# Side-chain preferences of a minibinder against a DUF4189 protein

The target is a DUF4189 domain-containing protein from *Stenotrophomonas maltophilia*, and the sequence used may represent one domain of it. Its binding site combines several β-strands with a helix and adjoining loops.

Target sequence: MSPRLLRSCWAEPAGQWHKTWGAIASSPSTNEAGVATGRATKEDAERVALEGCGMRAARDCRVLIAYRNQCAAWVVPQSQRNGARGGVASGKDLKEAIAQAQKICVDPAGTQCKVAYSACSEPVYEAF

Starting binder, 64 residues in three helices: MEDVYDIFHRYVAAYRRTGDIRVLERAYREIRRLLRSSRGRVYRIQLLIAKHMLEQLIREARRR

Modelled complex:
């Protein structure tokens, strides 16, 4: 079978897998946040995340992370005292992403930070 | 009480199984209700993210 001759029922795939982008955005002043997964481009993932954050109304929306064909996690301290610091990271799976984000996160009360959001941006199948 | 994302994923799975946009609209109303009575910073952040995700899903479903 020639590589250039397509038969719709066998030999050639009916589509192909595409790696996709995700993003997380937040507004420290309002606690609004937006997220995206499964997006074709980094720019689209960031735009969707910023729109969800409400960037028109919350002027301090910013992208915390953009990631491709990976998992990401955003963990936050439970207390809001001096020294509080959230954590955001990516990894090959959710467990790794959460573990890395926890290393960054600081809860001044000494408790473990809580997961605000975690997701994977998995490949999508695009039919020809 | 049940985790916000467990609630979200259960509703989304039901929507994907049935194709019924009213499932998403019910989820959205429930999340909005929880936001009005919620306390706790982390819980509220999770609810706000779930609200945004539902808004996107509803918007996409209405285009079809």

The binder initially lays its third helix across target strand residues N31 to V35, W74, V76 and K114 to Y117, reaching the target's helix at G52. Y5, on the binder's first helix, also joins the interface. All structures and binding changes described here are a model's predictions for each variant, not measurements. Each round mutates the working design, the best binder so far, and is compared with it.

## 1. Binder positions 40, 42 and 55

With G40D, V42L and E55S, the modelled interface improves. On the third helix, V42 lay against target V76, Q78 and K114, whereas leucine meets K114 and A116, perhaps benefiting from its longer nonpolar reach. Loop position 40 stays clear of the target, S55 now grazes target M55, and binder R41 gains a hydrogen bond to target N31. Their contributions cannot be separated, and all three mutations enter the working design.

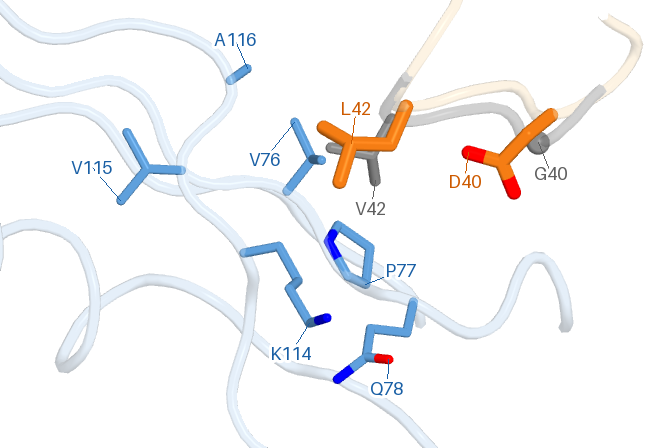
V42L and G40D near target V76, Q78, K114 and A116, with old side chains in gray, new ones in orange and target residues in blue. Only one of the repeated predictions is pictured each time, with dashes for its possible hydrogen bonds; some don't hold up in repeat predictions, and the text doesn't count them.

## 2. Binder positions 46, 49 and 53

Q46W, I49K and M53L give a far poorer predicted binder, which the model cannot place reliably. Q46 had hydrogen-bonded to the backbone of target V115, I49 had nestled among target A33, V35, W74 and Y117, and M53 had touched target V35 and Y117. Replacing the amide with a bulky ring and putting a charge into a nonpolar patch are both plausible liabilities.

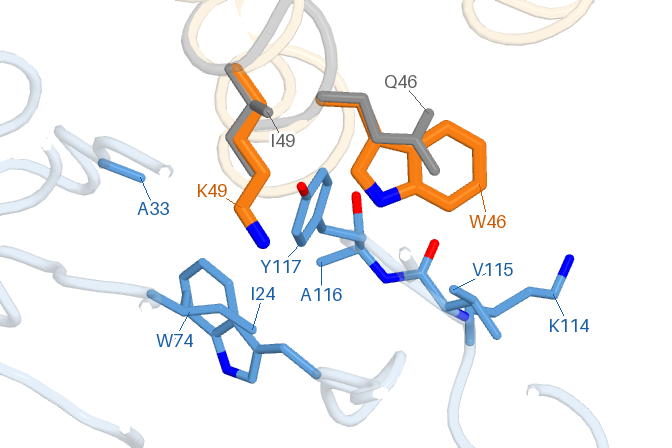
Q46W and I49K, laid onto the earlier design's pose, near target A33, W74, V115 and Y117.

## 3. Binder positions 42, 49 and 55

The modelled interface deteriorates sharply under L42R, I49L and S55V. R42 hydrogen-bonds to the backbone of target V115, while binder Q46 loses its own bond there, suggesting competition. L49 keeps isoleucine's partners and adds target G34, and V55 only skims target M55. With so much preserved, the contacts do not readily explain the size of the loss.

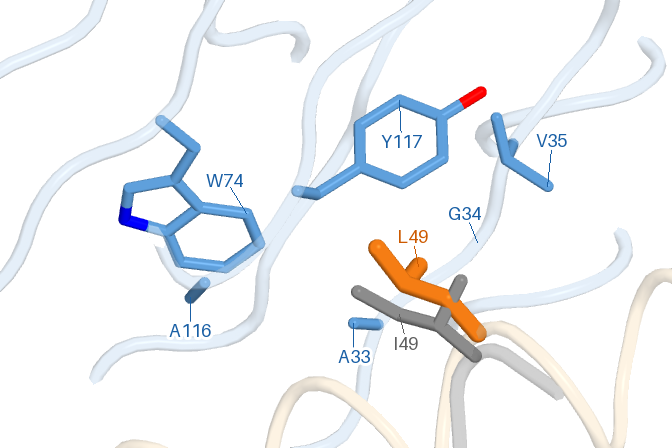
I49L beside target A33, G34, V35, W74 and Y117.

## 4. Binder positions 5, 41 and 42

Combining Y5K, R41V and L42A is computed to be strongly unfavorable. K5 loses tyrosine's hydrogen bond to the backbone of target A116 and its contact with Y117. V41 cannot make arginine's hydrogen bonds to target N31 and Q80, and A42 retains target K114 but not A116. This region probably suffers from losing polar bonds and packing together.

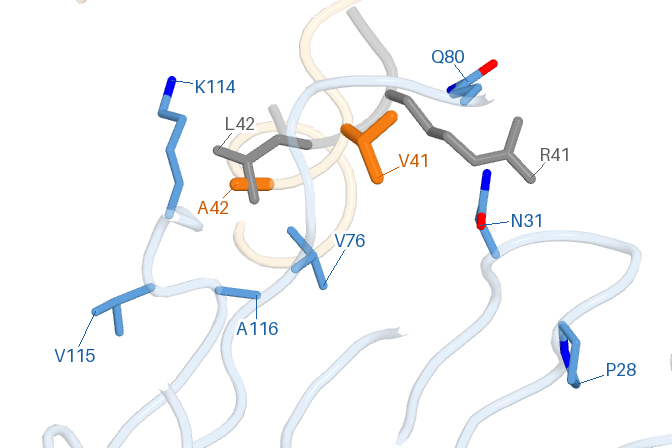
L42A and R41V near target N31, Q80, K114 and A116.

## 5. Binder positions 45 and 53

I45R with M53N yields a much poorer predicted binder with no dependable placement. I45 had rested on target N31 and W74, and M53 on target V35 and Y117. Both replacements put polar groups where nonpolar side chains had covered the target, which may incur a desolvation cost.

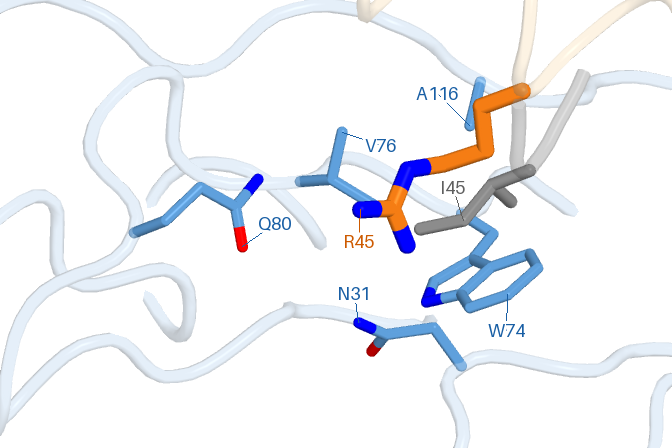
I45R near target N31, W74 and V76.

## 6. Binder positions 56 and 64

Q56L and R64Q improve the modelled interface. Q56 had hydrogen-bonded to target R39 and the backbone of V35; leucine gives up these bonds and leans on V48 in the target's helix. Terminal position 64 makes no lasting contact either way, so the nonpolar pairing is the likelier, though untested, explanation. Both mutations are carried forward.

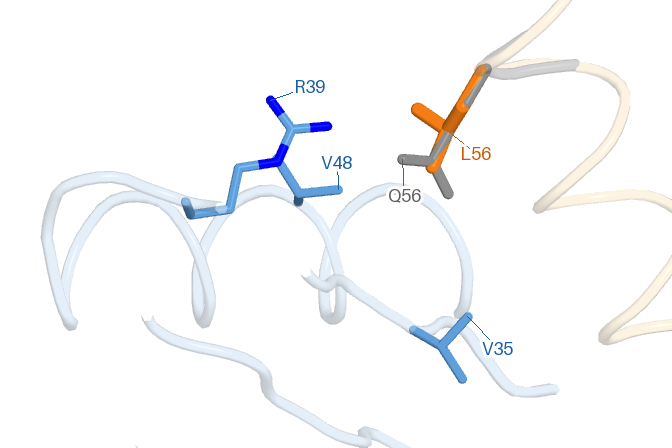
Q56L near target V35, R39 and V48.

## 7. Binder positions 46, 48 and 55

Introducing Q46L, L48I and S55N is computed to be highly unfavorable and leaves the binding position uncertain. Leucine cannot reproduce the side-chain hydrogen bond from Q46 to the backbone of target V115, a possible cause. However, the branching also changes at position 48, which lay against target E32, and position 55 grows beside target M55.

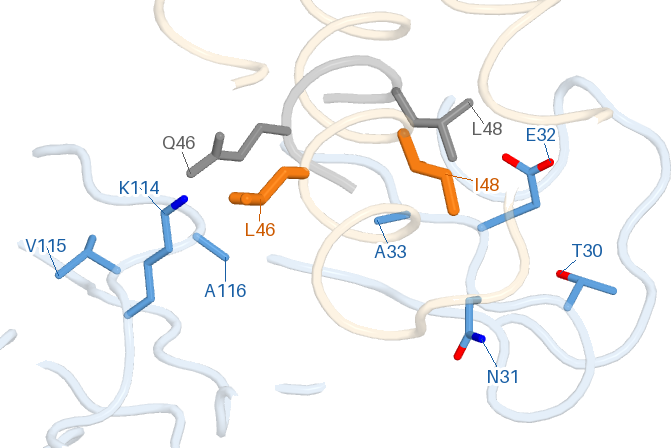
Q46L and L48I near target E32, A33, V115 and A116.

## 8. Binder positions 51 and 53

After K51F and M53L, the modelled interface deteriorates. Phenylalanine removes a positive charge from beside target R56 and settles against target M55 and R56, which looks chemically reasonable. L53 keeps methionine's contact with target V35. Farther away, binder Y5 loses its hydrogen bond to target A116, which may contribute, but the local contacts do not account for the decline.

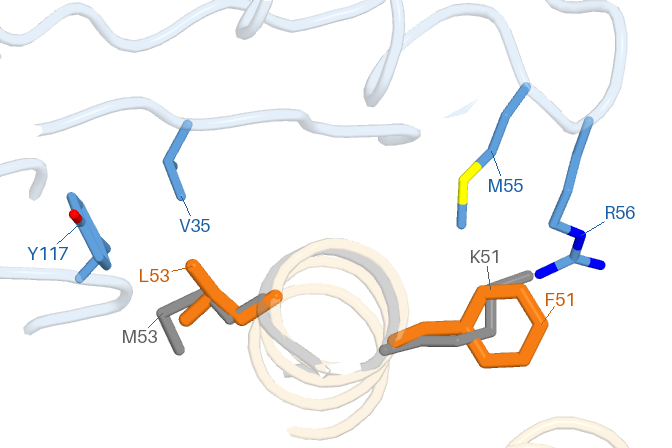
K51F and M53L near target V35, M55, R56 and Y117.

## 9. Binder positions 41, 42 and 45

R41K, L42Y and I45K produce a far poorer predicted binder that lacks a credible pose. K41 retains the charge but not the guanidinium group of the arginine that bonded to target N31. Tyrosine adds bulk where L42 met target K114 and A116, and K45 brings charge to the site where isoleucine covered target W74. Any of these could disturb the fit.

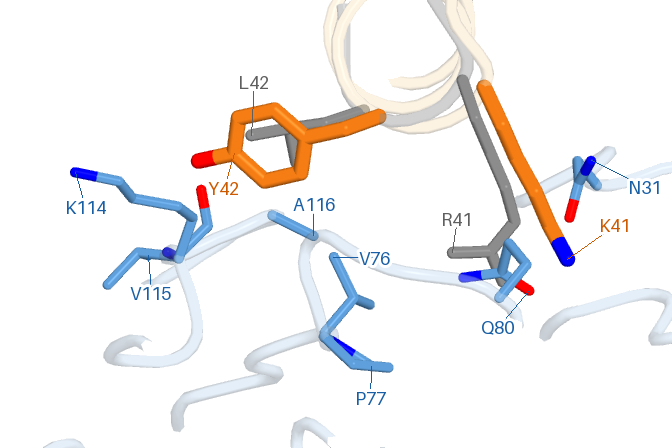
L42Y and R41K, laid onto the earlier design's pose, near target N31, Q80, K114 and A116.

## 10. Binder positions 41 and 51

The pair R41S and K51F is computed to be very unfavorable. Serine hydrogen-bonds to target Q80 but loses arginine's bond and packing with N31. F51 again removes the charge near target R56, this time touching only M55. Shortening position 41 is a plausible cause, although its effect is not isolated.

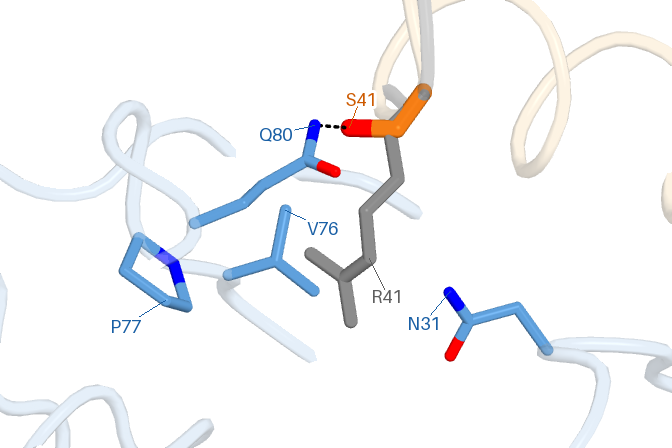
R41S near target N31, V76 and Q80.

## 11. Binder positions 5, 41 and 56

With Y5I, R41V and L56T, the modelled interface deteriorates severely. I5 has no hydroxyl to bond to the backbone of target A116 and merely brushes it. V41 keeps target Q80 but loses N31, and the smaller, more polar T56 no longer reaches target V48. The losses span the site and may be cumulative.

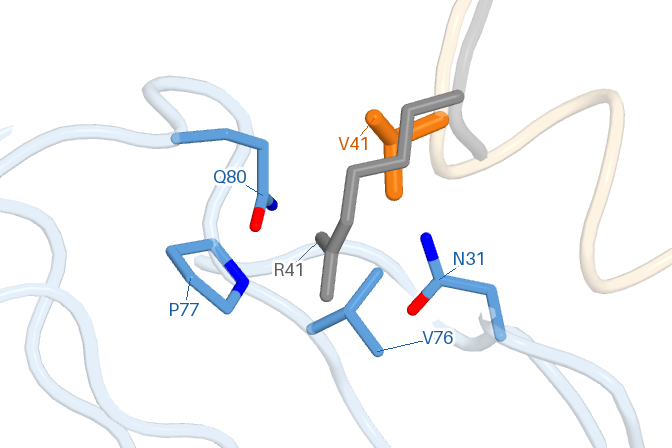
R41V beside target N31, P77 and Q80.

## 12. Binder positions 1, 28 and 41

M1Q, Y28R and R41S make a much poorer predicted binder. The terminal residue stays off the target, and position 28, on the second helix, loses only a marginal contact with target M55. S41 abandons target N31 and scarcely reaches Q80. As in round 10, this suggests that the long arginine matters, although Y28R could also affect the binder's fold.

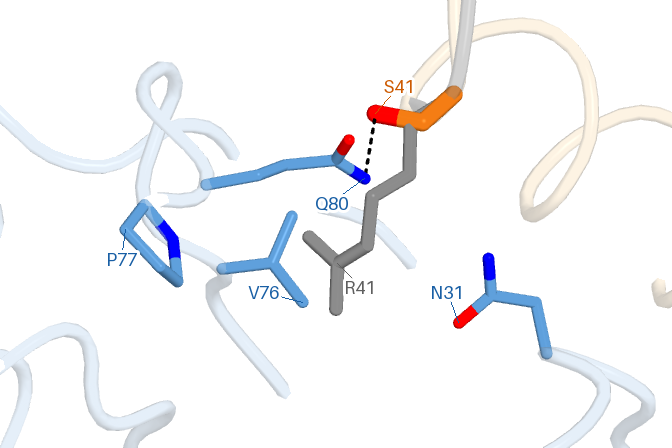
R41S with target N31, V76, P77 and Q80.

## 13. Binder positions 5, 49 and 56

Y5I, I49V and L56Y are together computed to be strongly unfavorable, and no trustworthy pose emerges. The hydroxyl that bonded to target A116 is removed. Valine may underfill the space among target A33, V35, W74 and Y117, while tyrosine may be too large for leucine's place beside target V48.

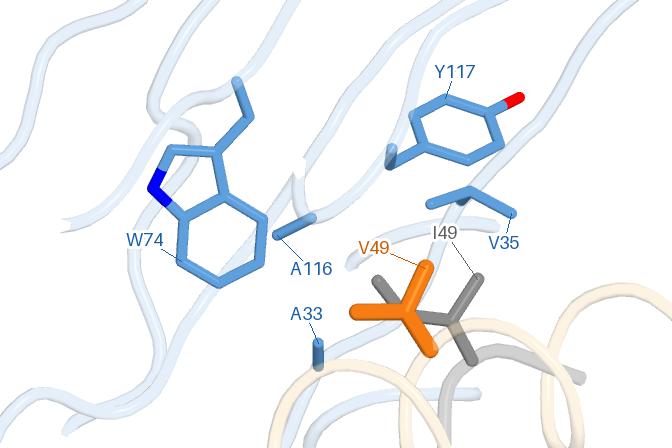
I49V near target A33, V35, W74 and Y117.

## 14. Binder positions 48, 53 and 56

The modelled interface deteriorates greatly with L48Y, M53F and L56M. Y48 extends from target E32 to N31, and F53 from target V35 to Y117. Meanwhile, binder I45 loses target N31, and M56 makes only glancing contact with target V35 and V48. The rings add contacts but may prevent the helix from seating closely.

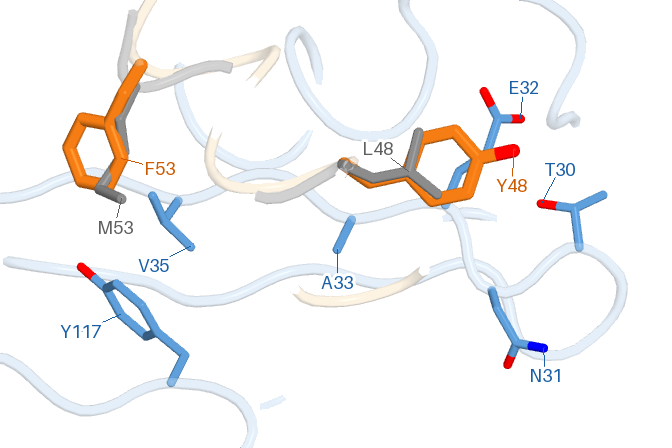
L48Y and M53F near target N31, E32, V35 and Y117.

## 15. Binder positions 41, 46 and 48

R41T, Q46M and L48Y result in a far poorer predicted binder whose placement is unresolved. Threonine is probably too short for arginine's bond to target N31, and methionine lacks the amide that bonded to target V115. Tyrosine again adds bulk where leucine met target E32. The effects cannot be disentangled.

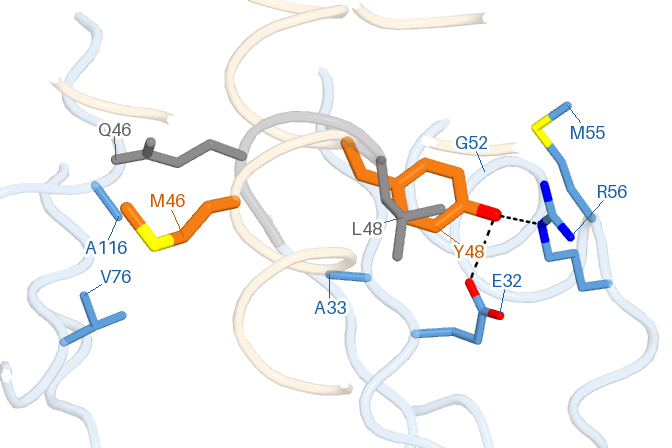
L48Y and Q46M near target E32, A33, R56 and A116.

## 16. Binder positions 45, 53 and 56

I45W, M53L and L56I are computed to be highly unfavorable, with no reliable docking arrangement. The latter two keep nonpolar side chains at positions that faced target V35 and V48. Tryptophan is the more drastic change, and may not fit the space that I45 occupied against target N31 and W74.

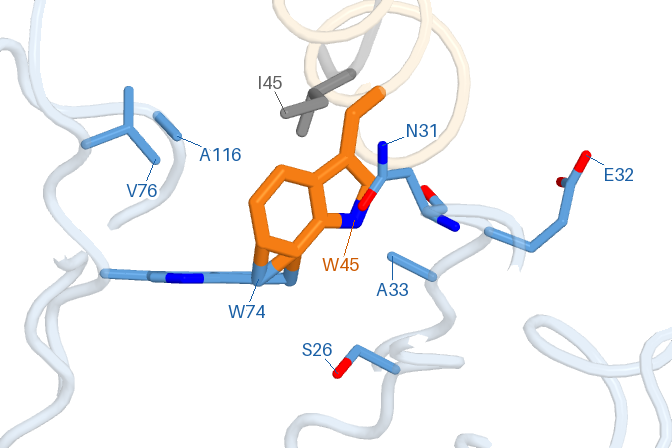
I45W near target N31, A33, W74 and V76.

## 17. Binder positions 4, 48 and 51

With V4P, L48S and K51F, the modelled interface improves. S48 keeps leucine's contact with target E32 and adds a hydrogen bond to the backbone of A33. F51 replaces the lysine near target R56 with a ring against M55 and R56, while position 4, on the first helix, remains off the target. Binder L35 gains target R56 and binder R41 and L42 gain target V76, although binder I49 loses target W74.

K51F also appeared in the unfavorable rounds 8 and 10, so its value cannot be judged apart from its companions. The small serine may let the helix sit closer to the target's strand. All three mutations join the working design.

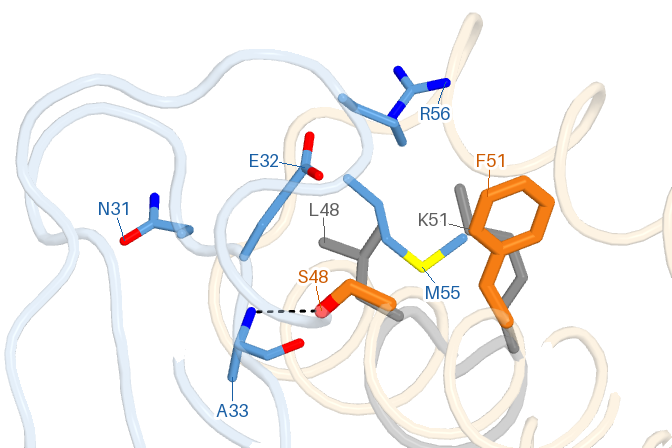
L48S and K51F near target E32, A33, M55 and R56.

## 18. Binder positions 41, 42 and 49

R41Q, L42Y and I49F give a much poorer predicted binder. Q41 and Y42 keep their predecessors' partners, including target V76, and F49 adds target G34. Elsewhere, binder Y5 loses its hydrogen bond to target A116, and binder I45 loses its packing and backbone hydrogen bond with target N31. The larger rings may shift the binder enough to break these interactions.

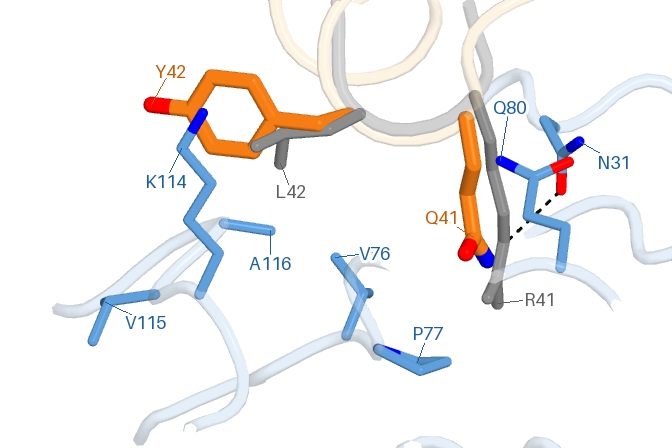
R41Q and L42Y near target N31, V76, Q80, K114 and A116.

## 19. Binder positions 28, 44 and 45

Y28Q, R44L and I45V leave the modelled interface essentially unchanged. Q28 drops a faint contact with target M55. L44 still touches target N31 but gives up arginine's salt bridge to E32 and hydrogen bond to the T30 backbone, while also removing a like charge near R56. V45 stays against target N31 and W74, though the backbone hydrogen bond is lost. Binder S48 gains a bond to target E32, so gains and losses may offset each other. The mutations are not retained.

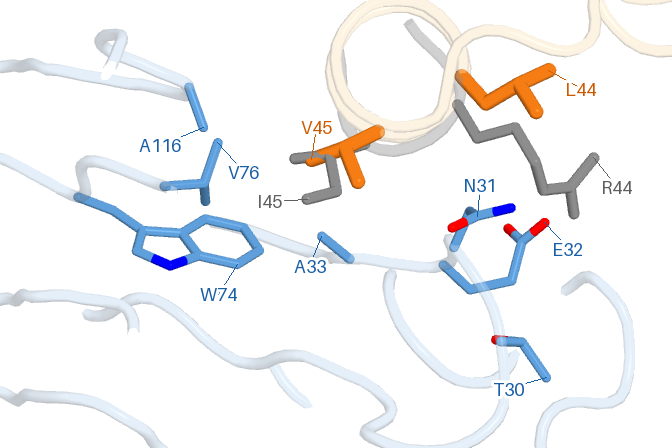
I45V and R44L near target T30, N31, E32 and W74.

## The resulting design

The best design is that of round 17, carrying V4P, G40D, V42L, L48S, K51F, E55S, Q56L and R64Q. It is a far better predicted binder than the starting design, and its interface is modelled with confidence.

Final binder sequence: MEDPYDIFHRYVAAYRRTGDIRVLERAYREIRRLLRSSRDRLYRIQLSIAFHMLSLLIREARRQ

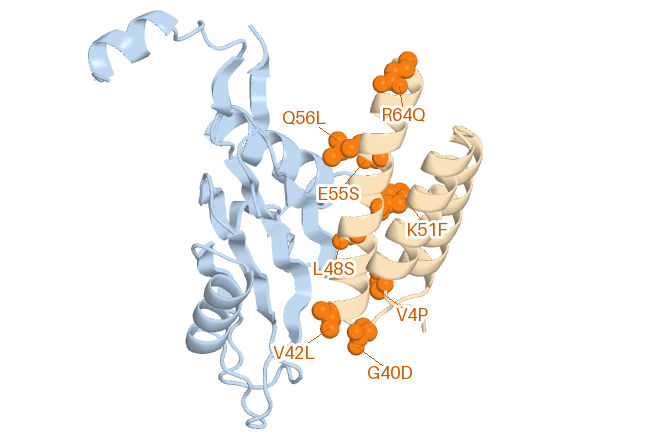
The final complex, with the target in pale blue, the binder in pale orange and side chains that differ from the start as orange spheres.

## What the target asks of a binder

Because mutations were always combined, these preferences are inferences. The predictions favor a third helix with moderately sized aliphatic side chains over the target's strands: L42 against V76, K114 and A116, isoleucine or possibly valine at 45 against N31 and W74, and I49 against A33, V35 and Y117.

They also favor side chains that hydrogen-bond to the target's backbone: Y5 to A116, Q46 to V115 and A116, and the small S48 to A33. Binder H52, never mutated, bonds likewise to target V35 and contacts the target's helix. The long R41 is favored beside target N31, V76 and Q80, as every variant replacing it fares far worse, whereas R44 appears replaceable.

Toward the target's helix, F51 suits M55 and R56 only in some contexts. L56 arrives with an improvement, although its contact with target V48 is not prominent in the final model. No variant that replaces binder M53 improves on methionine.

The predictions argue against charged or aromatic residues at binder positions 42, 45 and 49, against tyrosine at 48, and against removing the hydrogen-bonding groups of Y5 and Q46.